# Substitutions in a minibinder against a DUF2846 domain-containing protein

The target was a DUF2846 domain-containing protein from unclassified Betaproteobacteria.

Target sequence: MWRAFIAITALAIAGCAQIPPSAEEIEAKKMEAVPGKAVVYIVQNPLGSYSAGLAFDDSTQITTYPGTFYRWVTAPGTRTIRSAEGNLNASVRLQVEAGKIYFVQHWVTGIRGSTTDSRLSRVDEKTGRQLVASGTLCCGSR

Starting binder: SQEERDFQENMQALIDFYRLIKEYEAEGLDPKLIAEPKADFEKTKKELIAKSGRKAEIEARLKALQ

Folding the sequences together gives this model.
Amino acid sequence: MWRAFIAITALAIAGCAQIPPSAEEIEAKKMEAVPGKAVVYIVQNPLGSYSAGLAFDDSTQITTYPGTFYRWVTAPGTRTIRSAEGNLNASVRLQVEAGKIYFVQHWVTGIRGSTTDSRLSRVDEKTGRQLVASGTLCCGSR
Amino acid sequence: SQEERDFQENMQALIDFYRLIKEYEAEGLDPKLIAEPKADFEKTKKELIAKSGRKAEIEARLKALQ
Repeated sequence: MWRAFIAITALAIAGCAQIPPSAEEIEAKKMEAVPGKAVVYIVQNPLGSYSAGLAFDDSTQITTYPGTFYRWVTAPGTRTIRSAEGNLNASVRLQVEAGKIYFVQHWVTGIRGSTTDSRLSRVDEKTGRQLVASGTLCCGSR
Repeated sequence: SQEERDFQENMQALIDFYRLIKEYEAEGLDPKLIAEPKADFEKTKKELIAKSGRKAEIEARLKALQ
């Protein structure tokens, strides 16, 4: 693990190269369903240094970062996730059911000082669990 | 210089992109999930060439990864 998180790990006296996951991240990585709700994981690719905006049902917005994931607990039904970055209207529409878990990959690419592109795609459970397991929990909802 | 720093950061990002696609191919991920990133990789490469003018250097560094 890198020393890139110096602001948090600058006091790493034990010589560990890795920031320990928070209790919230540990719980999120159990990837457990929530009775009566749908759980949607959104995982941003680990490329580049760009943060990215996501909008949920065209209301709640969050900012994610390369290599991070967000855990969205929501009501069953039709849910929409849109990218607020790069090219307009990257989006995915999901039909989500109570007690089920879904995975979406947010692909954010581009070069510094030019354009940023984004894509949102539902991924299968095996792929999604692998991506979440190697990611870092990001950003609370507001 | 800032221009040189930006190029090196973008070049490293392009290298990381190439490697991630190769990792996804090796893991056997859904071809649809691989095809779109491959197109984005080519677009990103073209934009870096256009912005920097350093086509020969960029291509040589990518070839070295193969």

All structures and binding effects described here were computed, and none was measured.

## Y24L, L33T and K43R

In the starting binder, Tyr24 on helix 1 lay against target Trp107 and Leu131. On helix 2, Leu33 touched target Val123, and Lys43 formed a salt bridge with target Asp117. Replacing all three was predicted to be harmful, and the variant had no reliable bound pose. The smaller residues at 24 and 33 may have covered the hydrophobic surface less well, but no single substitution could be blamed.

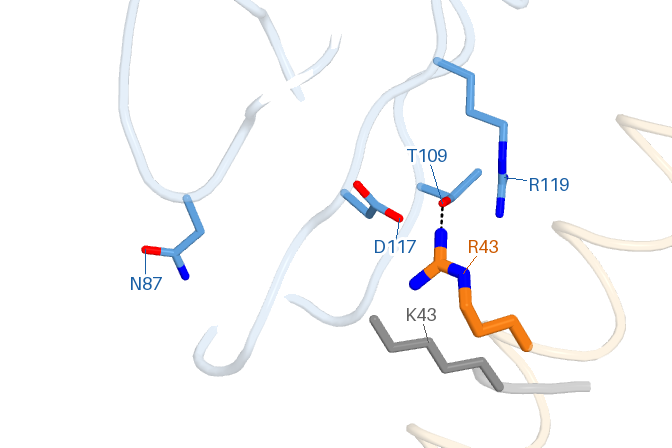
Binder K43R near target Asp117 and Arg119, with the old side chain in gray, the new one in orange and target residues in blue. In every panel, a dashed line is a polar contact in that particular model; some don't hold up in repeat predictions, and the text doesn't count them.

## L48D

Binder Leu48, on helix 2, only grazed target Ile111. With aspartate there, the design was inferior to the start by the score and could not be placed with confidence. A carboxylate is a poor neighbor for isoleucine, and aspartate may also have destabilized the helix.

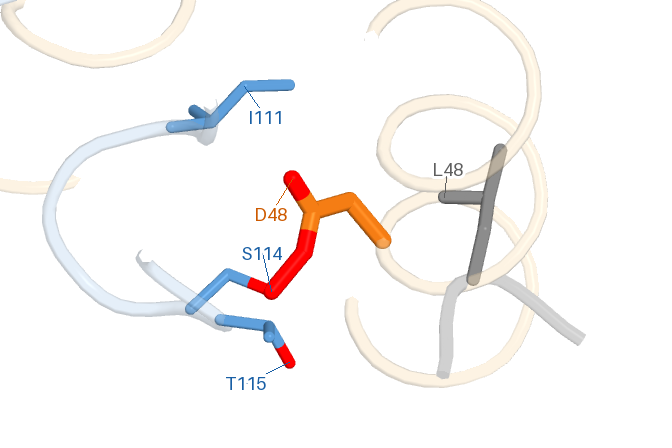
Binder L48D with target Ile111, Ser114 and Thr115.

## D16L

This substitution put leucine on helix 1 in place of binder Asp16, which had marginal contact with target Leu47. It was predicted to be harmful. No dependable pose emerged, so the contacts did not explain why a seemingly natural pairing of leucines fared poorly.

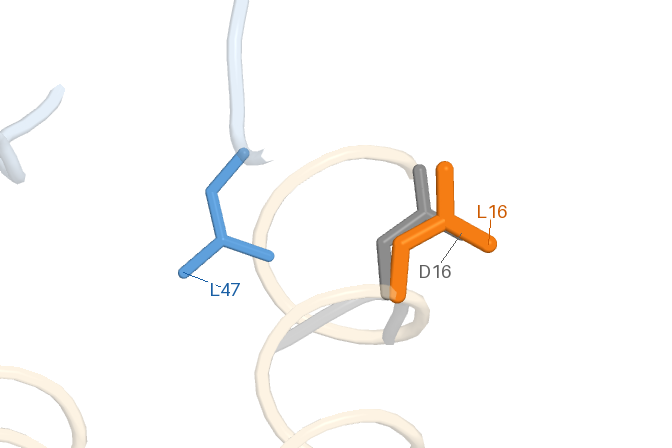
Binder D16L beside target Leu47, with the variant overlaid on the earlier pose.

## D6Y

Near the beginning of helix 1, binder Asp6 rested against target Arg112. The tyrosine variant came out inferior by the score, with an uncertain binding mode. Tyrosine can stack on arginine, but the negative charge of aspartate probably suited this spot better.

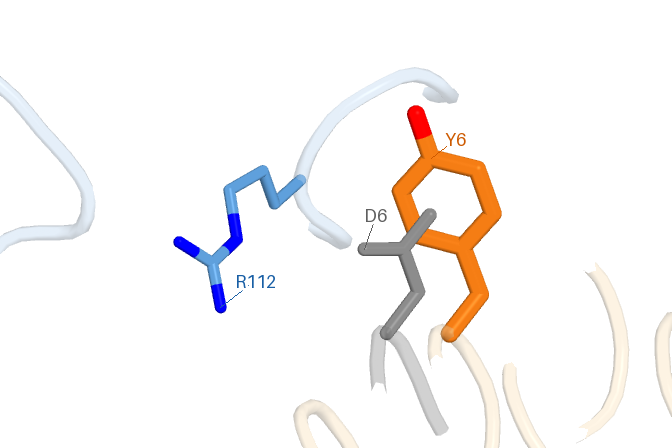
Binder D6Y next to target Arg112.

## D6E, N10Q and Y24H

All three substitutions fell on helix 1. Binder Asp6 touched target Arg112, and binder Tyr24 covered target Trp107 and Leu131. Binder Asn10 sat against target Ile111 and Arg112, hydrogen bonding to the latter's backbone.

The combination was predicted to be harmful, leaving the starting design as the current lead. Without a trustworthy pose, the reasons were tentative: glutamine may have been too long for the backbone bond, or histidine too polar for the hydrophobic patch.

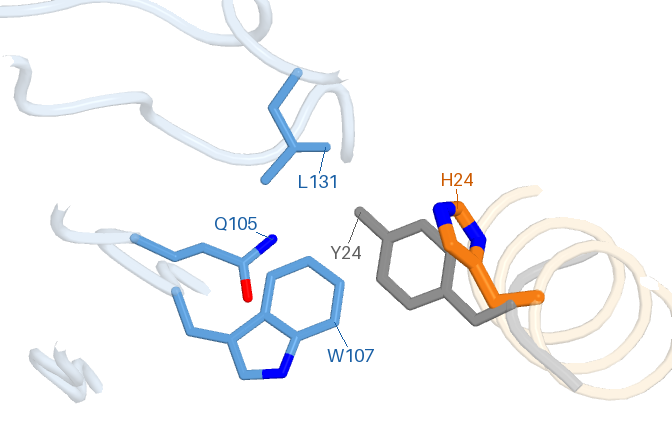
Binder Y24H with target Gln105, Trp107 and Leu131, superimposed on the earlier pose.

## D30E, E47R and K51Q

Binder Asp30, in the loop between helices 1 and 2, had no consistent target contact. On helix 2, Glu47 and Lys51 both touched target Ile111, with Glu47 hydrogen bonding to target Thr115 and Lys51 to the backbone of target Gly113. This variant was superior by the score and became the current lead.

Binder Glu30 now reached target Val123 and Asp124, bonding to the Asp124 backbone despite their like charges. Binder Arg47 formed a salt bridge with target Asp117 and a hydrogen bond to the Thr115 backbone. Binder Gln51 and the unchanged Lys32 bonded to the backbones of target Arg112 and Arg122, respectively. Longer reach at 30 and a complementary charge at 47 were plausible contributors, although their effects were not separated.

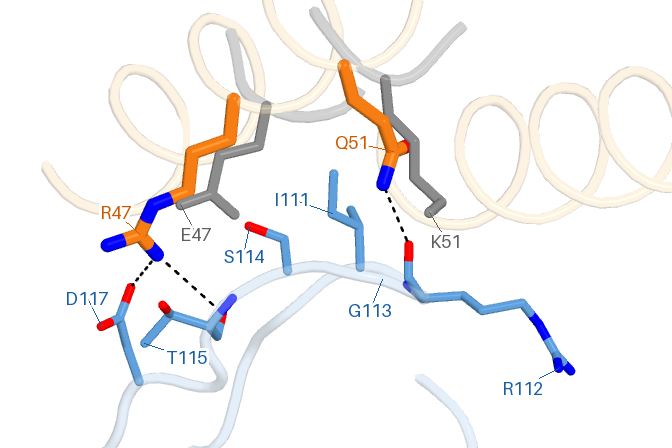
Binder K51Q and E47R with target Ile111 through Thr115 and Asp117.

## N10K

Lysine replaced binder Asn10, which nestled against target Ile111 and bonded to the Arg112 backbone. Relative to the current lead, this was predicted to be very harmful, and no convincing complex was found. The substitution likely cost a short, well-placed hydrogen bond while bringing positive charge up to the target's arginine.

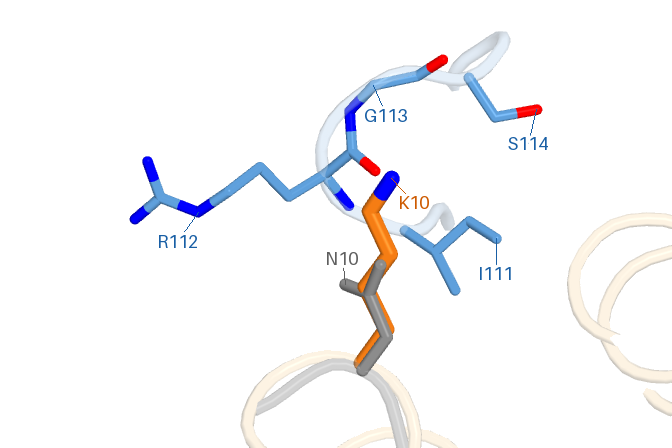
Binder N10K beside target Ile111 through Ser114, overlaid on the earlier pose.

## L20N

Binder Leu20, on helix 1, fitted against target Pro46, Leu47 and Trp107. Asparagine made the design far inferior by the score and left its placement unresolved. The two side chains are fairly similar in size, so the probable problem was polarity: an amide gives up water on burial and gets little back from a hydrophobic patch.

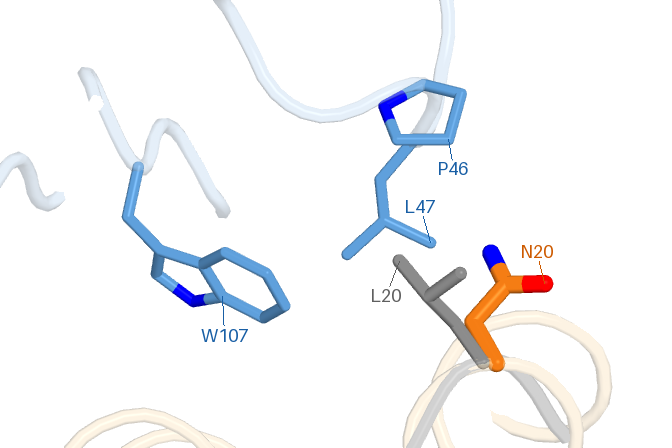
Binder L20N with target Pro46, Leu47 and Trp107, laid onto the earlier pose.

## E30R, K43N and Q51Y

In the current lead, binder Glu30 and Gln51 bonded to the backbones of target Asp124 and Arg112, while binder Lys43 paired with target Asp117. Changing them together was predicted to be strongly harmful. The model gave no reliable pose. Disrupting several polar contacts at once may have outweighed any attraction between the new Arg30 and target Asp124.

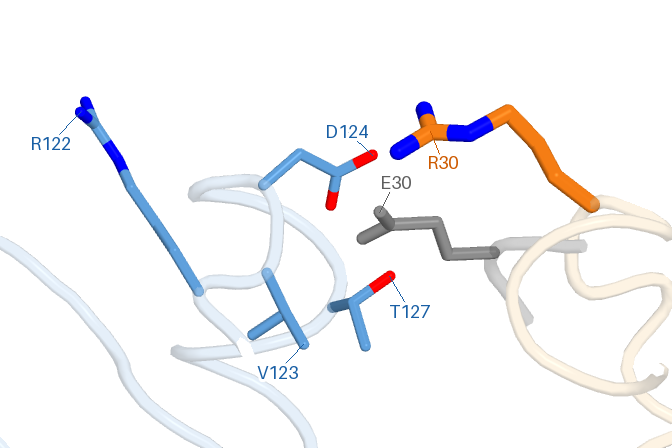
Binder E30R near target Arg122, Val123, Asp124 and Thr127, overlaid on the earlier pose.

## A13Y

Binder Ala13 sat on helix 1 between Asn10 and Phe17, without a lasting contact of its own. The tyrosine variant was far superior by the score and took over as the current lead.

The new ring lay against target Leu47, Gly48, Gly110 and Ile111, and the tyrosine hydrogen bonded to the Gly110 backbone. Binder Glu36 also gained a salt bridge with target Arg119. Tyrosine apparently filled vacant space between two target loops, where glycines left the backbone accessible.

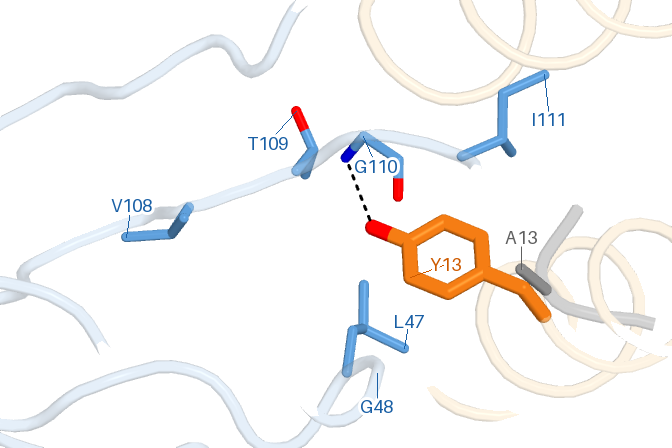
Binder A13Y among target Leu47, Gly48, Gly110 and Ile111.

## Y24F

This substitution removed only the hydroxyl from binder Tyr24, whose ring met target Trp107 and Leu131. It was predicted to be very harmful.

Phenylalanine kept both partners, but binder Glu30 stopped packing against target Thr127, binder Leu33 left target Gln105, and binder Glu36 lost its salt bridge with target Arg119. The hydroxyl may have helped set the binder's orientation, though the local contacts did not explain so large an effect.

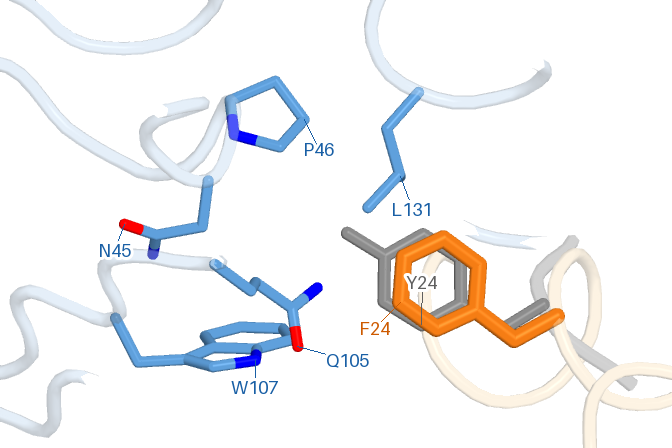
Binder Y24F with target Gln105, Trp107 and Leu131.

## E30D, K32E and Q51H

Binder Glu30, Lys32 and Gln51 bonded to the target backbone at Asp124, Arg122 and Arg112, respectively, and Glu30 also touched target Val123 and Thr127. By the score, the triple variant was inferior to the current lead.

Binder Asp30 merely brushed target Thr127, Glu32 had no steady partner, and His51 skimmed target Gly113 and Ser114. Binder Leu33 also lost target Gln105. The missing backbone bonds probably mattered, with aspartate seemingly too short to stand in for glutamate.

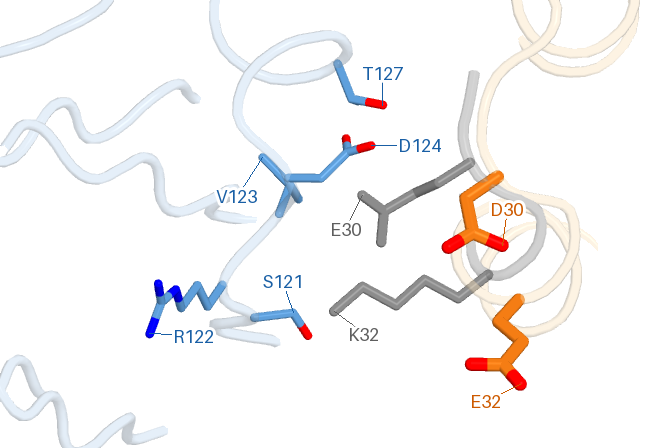
Binder E30D and K32E near target Arg122, Val123, Asp124 and Thr127.

## N10K, L33M and P37A

Binder Asn10 held the backbone of target Arg112, while on helix 2, Leu33 touched target Gln105 and Val123, and Pro37 touched target Trp107. Together, the substitutions were predicted to be highly harmful, and the bound arrangement was uncertain. N10K had done comparable damage alone, so little could be inferred about the other two.

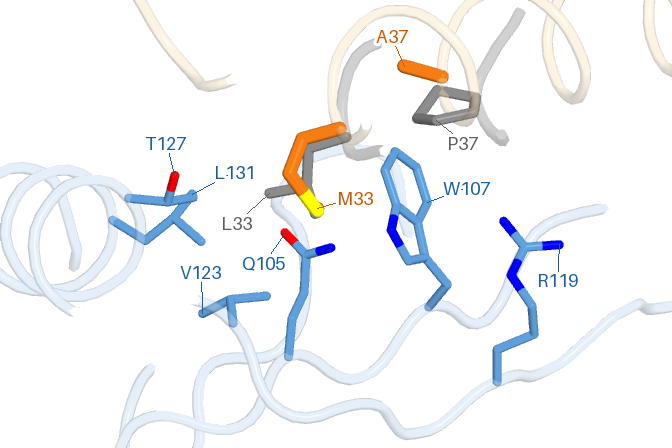
Binder L33M and P37A with target Gln105, Trp107 and Val123.

## E36G

On helix 2, binder Glu36 lay along target Arg119 and formed a salt bridge with it. Glycine proved inferior by the score.

A hydrogen bond from the Gly36 backbone and new packing by binder Asp40 still engaged target Arg119, but binder Glu30 lost its hold on target Val123 and Asp124. Both the missing side chain and glycine's tendency to loosen helices could have contributed.

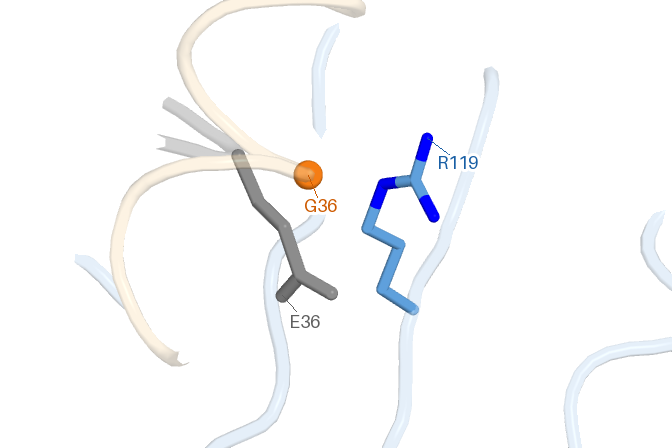
Binder E36G beside target Arg119.

## N10R, E30D and Q51D

Binder Asn10 and Gln51 both bonded to the backbone of target Arg112, and binder Glu30 to that of target Asp124. The variant replacing all three was far inferior by the score and lacked a credible pose. Arginine at 10 may have repeated the trouble with lysine, although the short aspartates could also have forfeited backbone bonds.

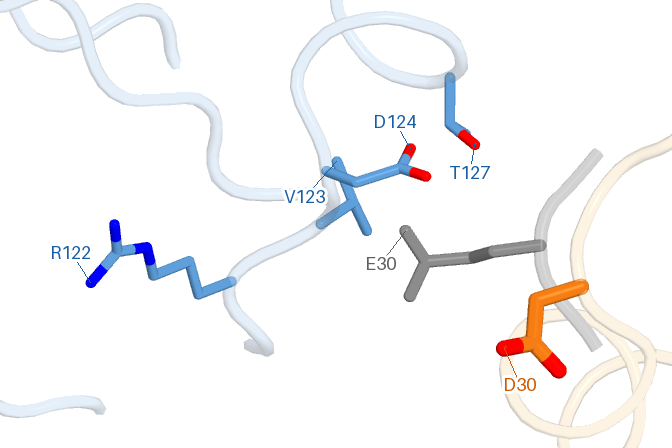
Binder E30D with target Arg122, Val123, Asp124 and Thr127.

## P37I

Binder Pro37 sat within helix 2, against target Trp107. Isoleucine was predicted to be helpful, and this variant became the current lead.

Ile37 kept the contact with target Trp107, and binder Leu29 gained one with target Leu131. In exchange, binder Glu30 lost its packing on target Val123 and Thr127, and binder Lys32 its bond to target Arg122. Isoleucine may have fitted the indole better, and it restored the backbone NH that proline lacks, possibly steadying the helix.

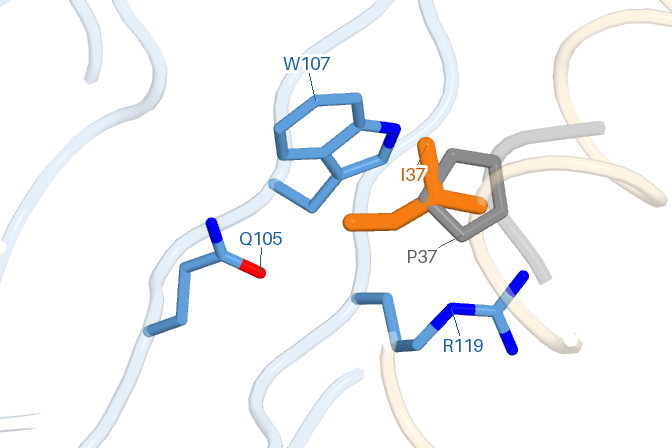
Binder P37I near target Gln105, Trp107 and Arg119.

## F17Y

Binder Phe17, on helix 1, contacted target Leu47, Trp107 and Thr109. Adding a hydroxyl was predicted to be harmless but brought no clear gain, so the current lead kept phenylalanine.

Tyr17 retained the packing and hydrogen bonded to target Trp107. Binder Asp40 switched its own bond from target Trp107 to Thr109 and came near the like charge of target Asp117. The new bond therefore seemed to be a trade with little net value.

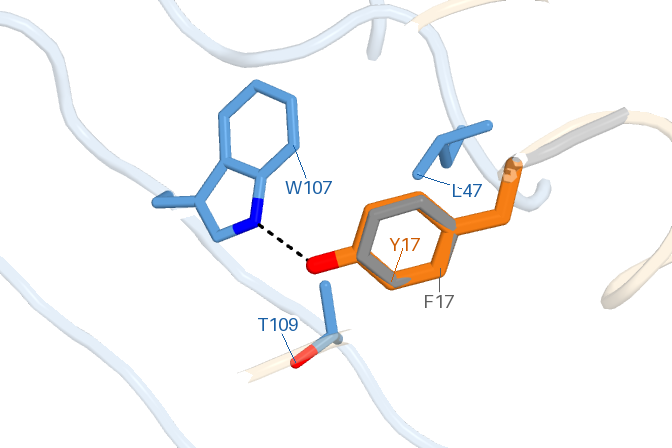
Binder F17Y with target Leu47, Trp107 and Thr109.

## The resulting design and what the predictions favored

The best design carried A13Y, D30E, P37I, E47R and K51Q. It was far superior to the start by the score, and its interface was modelled with confidence.

Final binder: SQEERDFQENMQYLIDFYRLIKEYEAEGLEPKLIAEIKADFEKTKKRLIAQSGRKAEIEARLKALQ

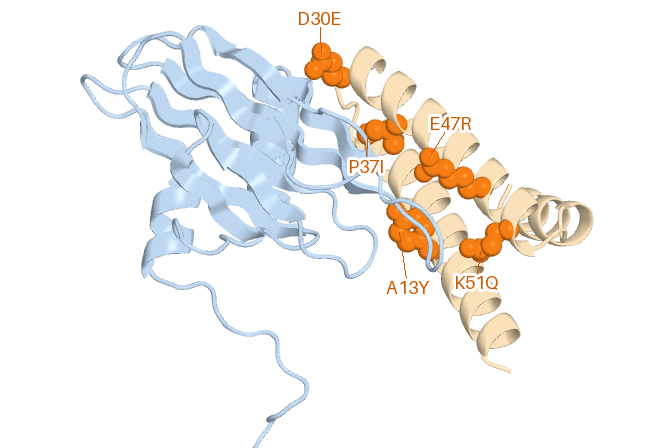
The final complex, with the target in pale blue, the binder in pale orange and side chains differing from the start as orange spheres.

The predictions favored a hydrophobic center around target Leu47, Trp107 and Leu131, built from binder Phe17 (or tyrosine), Leu20, Tyr24 with its hydroxyl, and Ile37. The largest gain from a single substitution came from binder Tyr13, which combined packing between target loops with a backbone hydrogen bond.

Around that center, they favored polar side chains able to reach the target backbone: binder Asn10 and Gln51 at target Arg112, and binder Glu30 at target Asp124. Charges were mostly complementary, with acidic binder residues at 6 and 9 facing target Arg112, acidic ones at 36 and 40 facing target Arg119, and basic ones at 43 and 47 facing target Asp117. Support for positions 30, 43, 47 and 51 came only from combined substitutions, and 9 and 40 were never varied.

In the binder, the predictions argued against positive charge at 10, a polar amide at 20, phenylalanine at 24 and glycine at 36. Even lightly engaged positions were sensitive, as D6Y, D16L and L48D were each predicted to be harmful.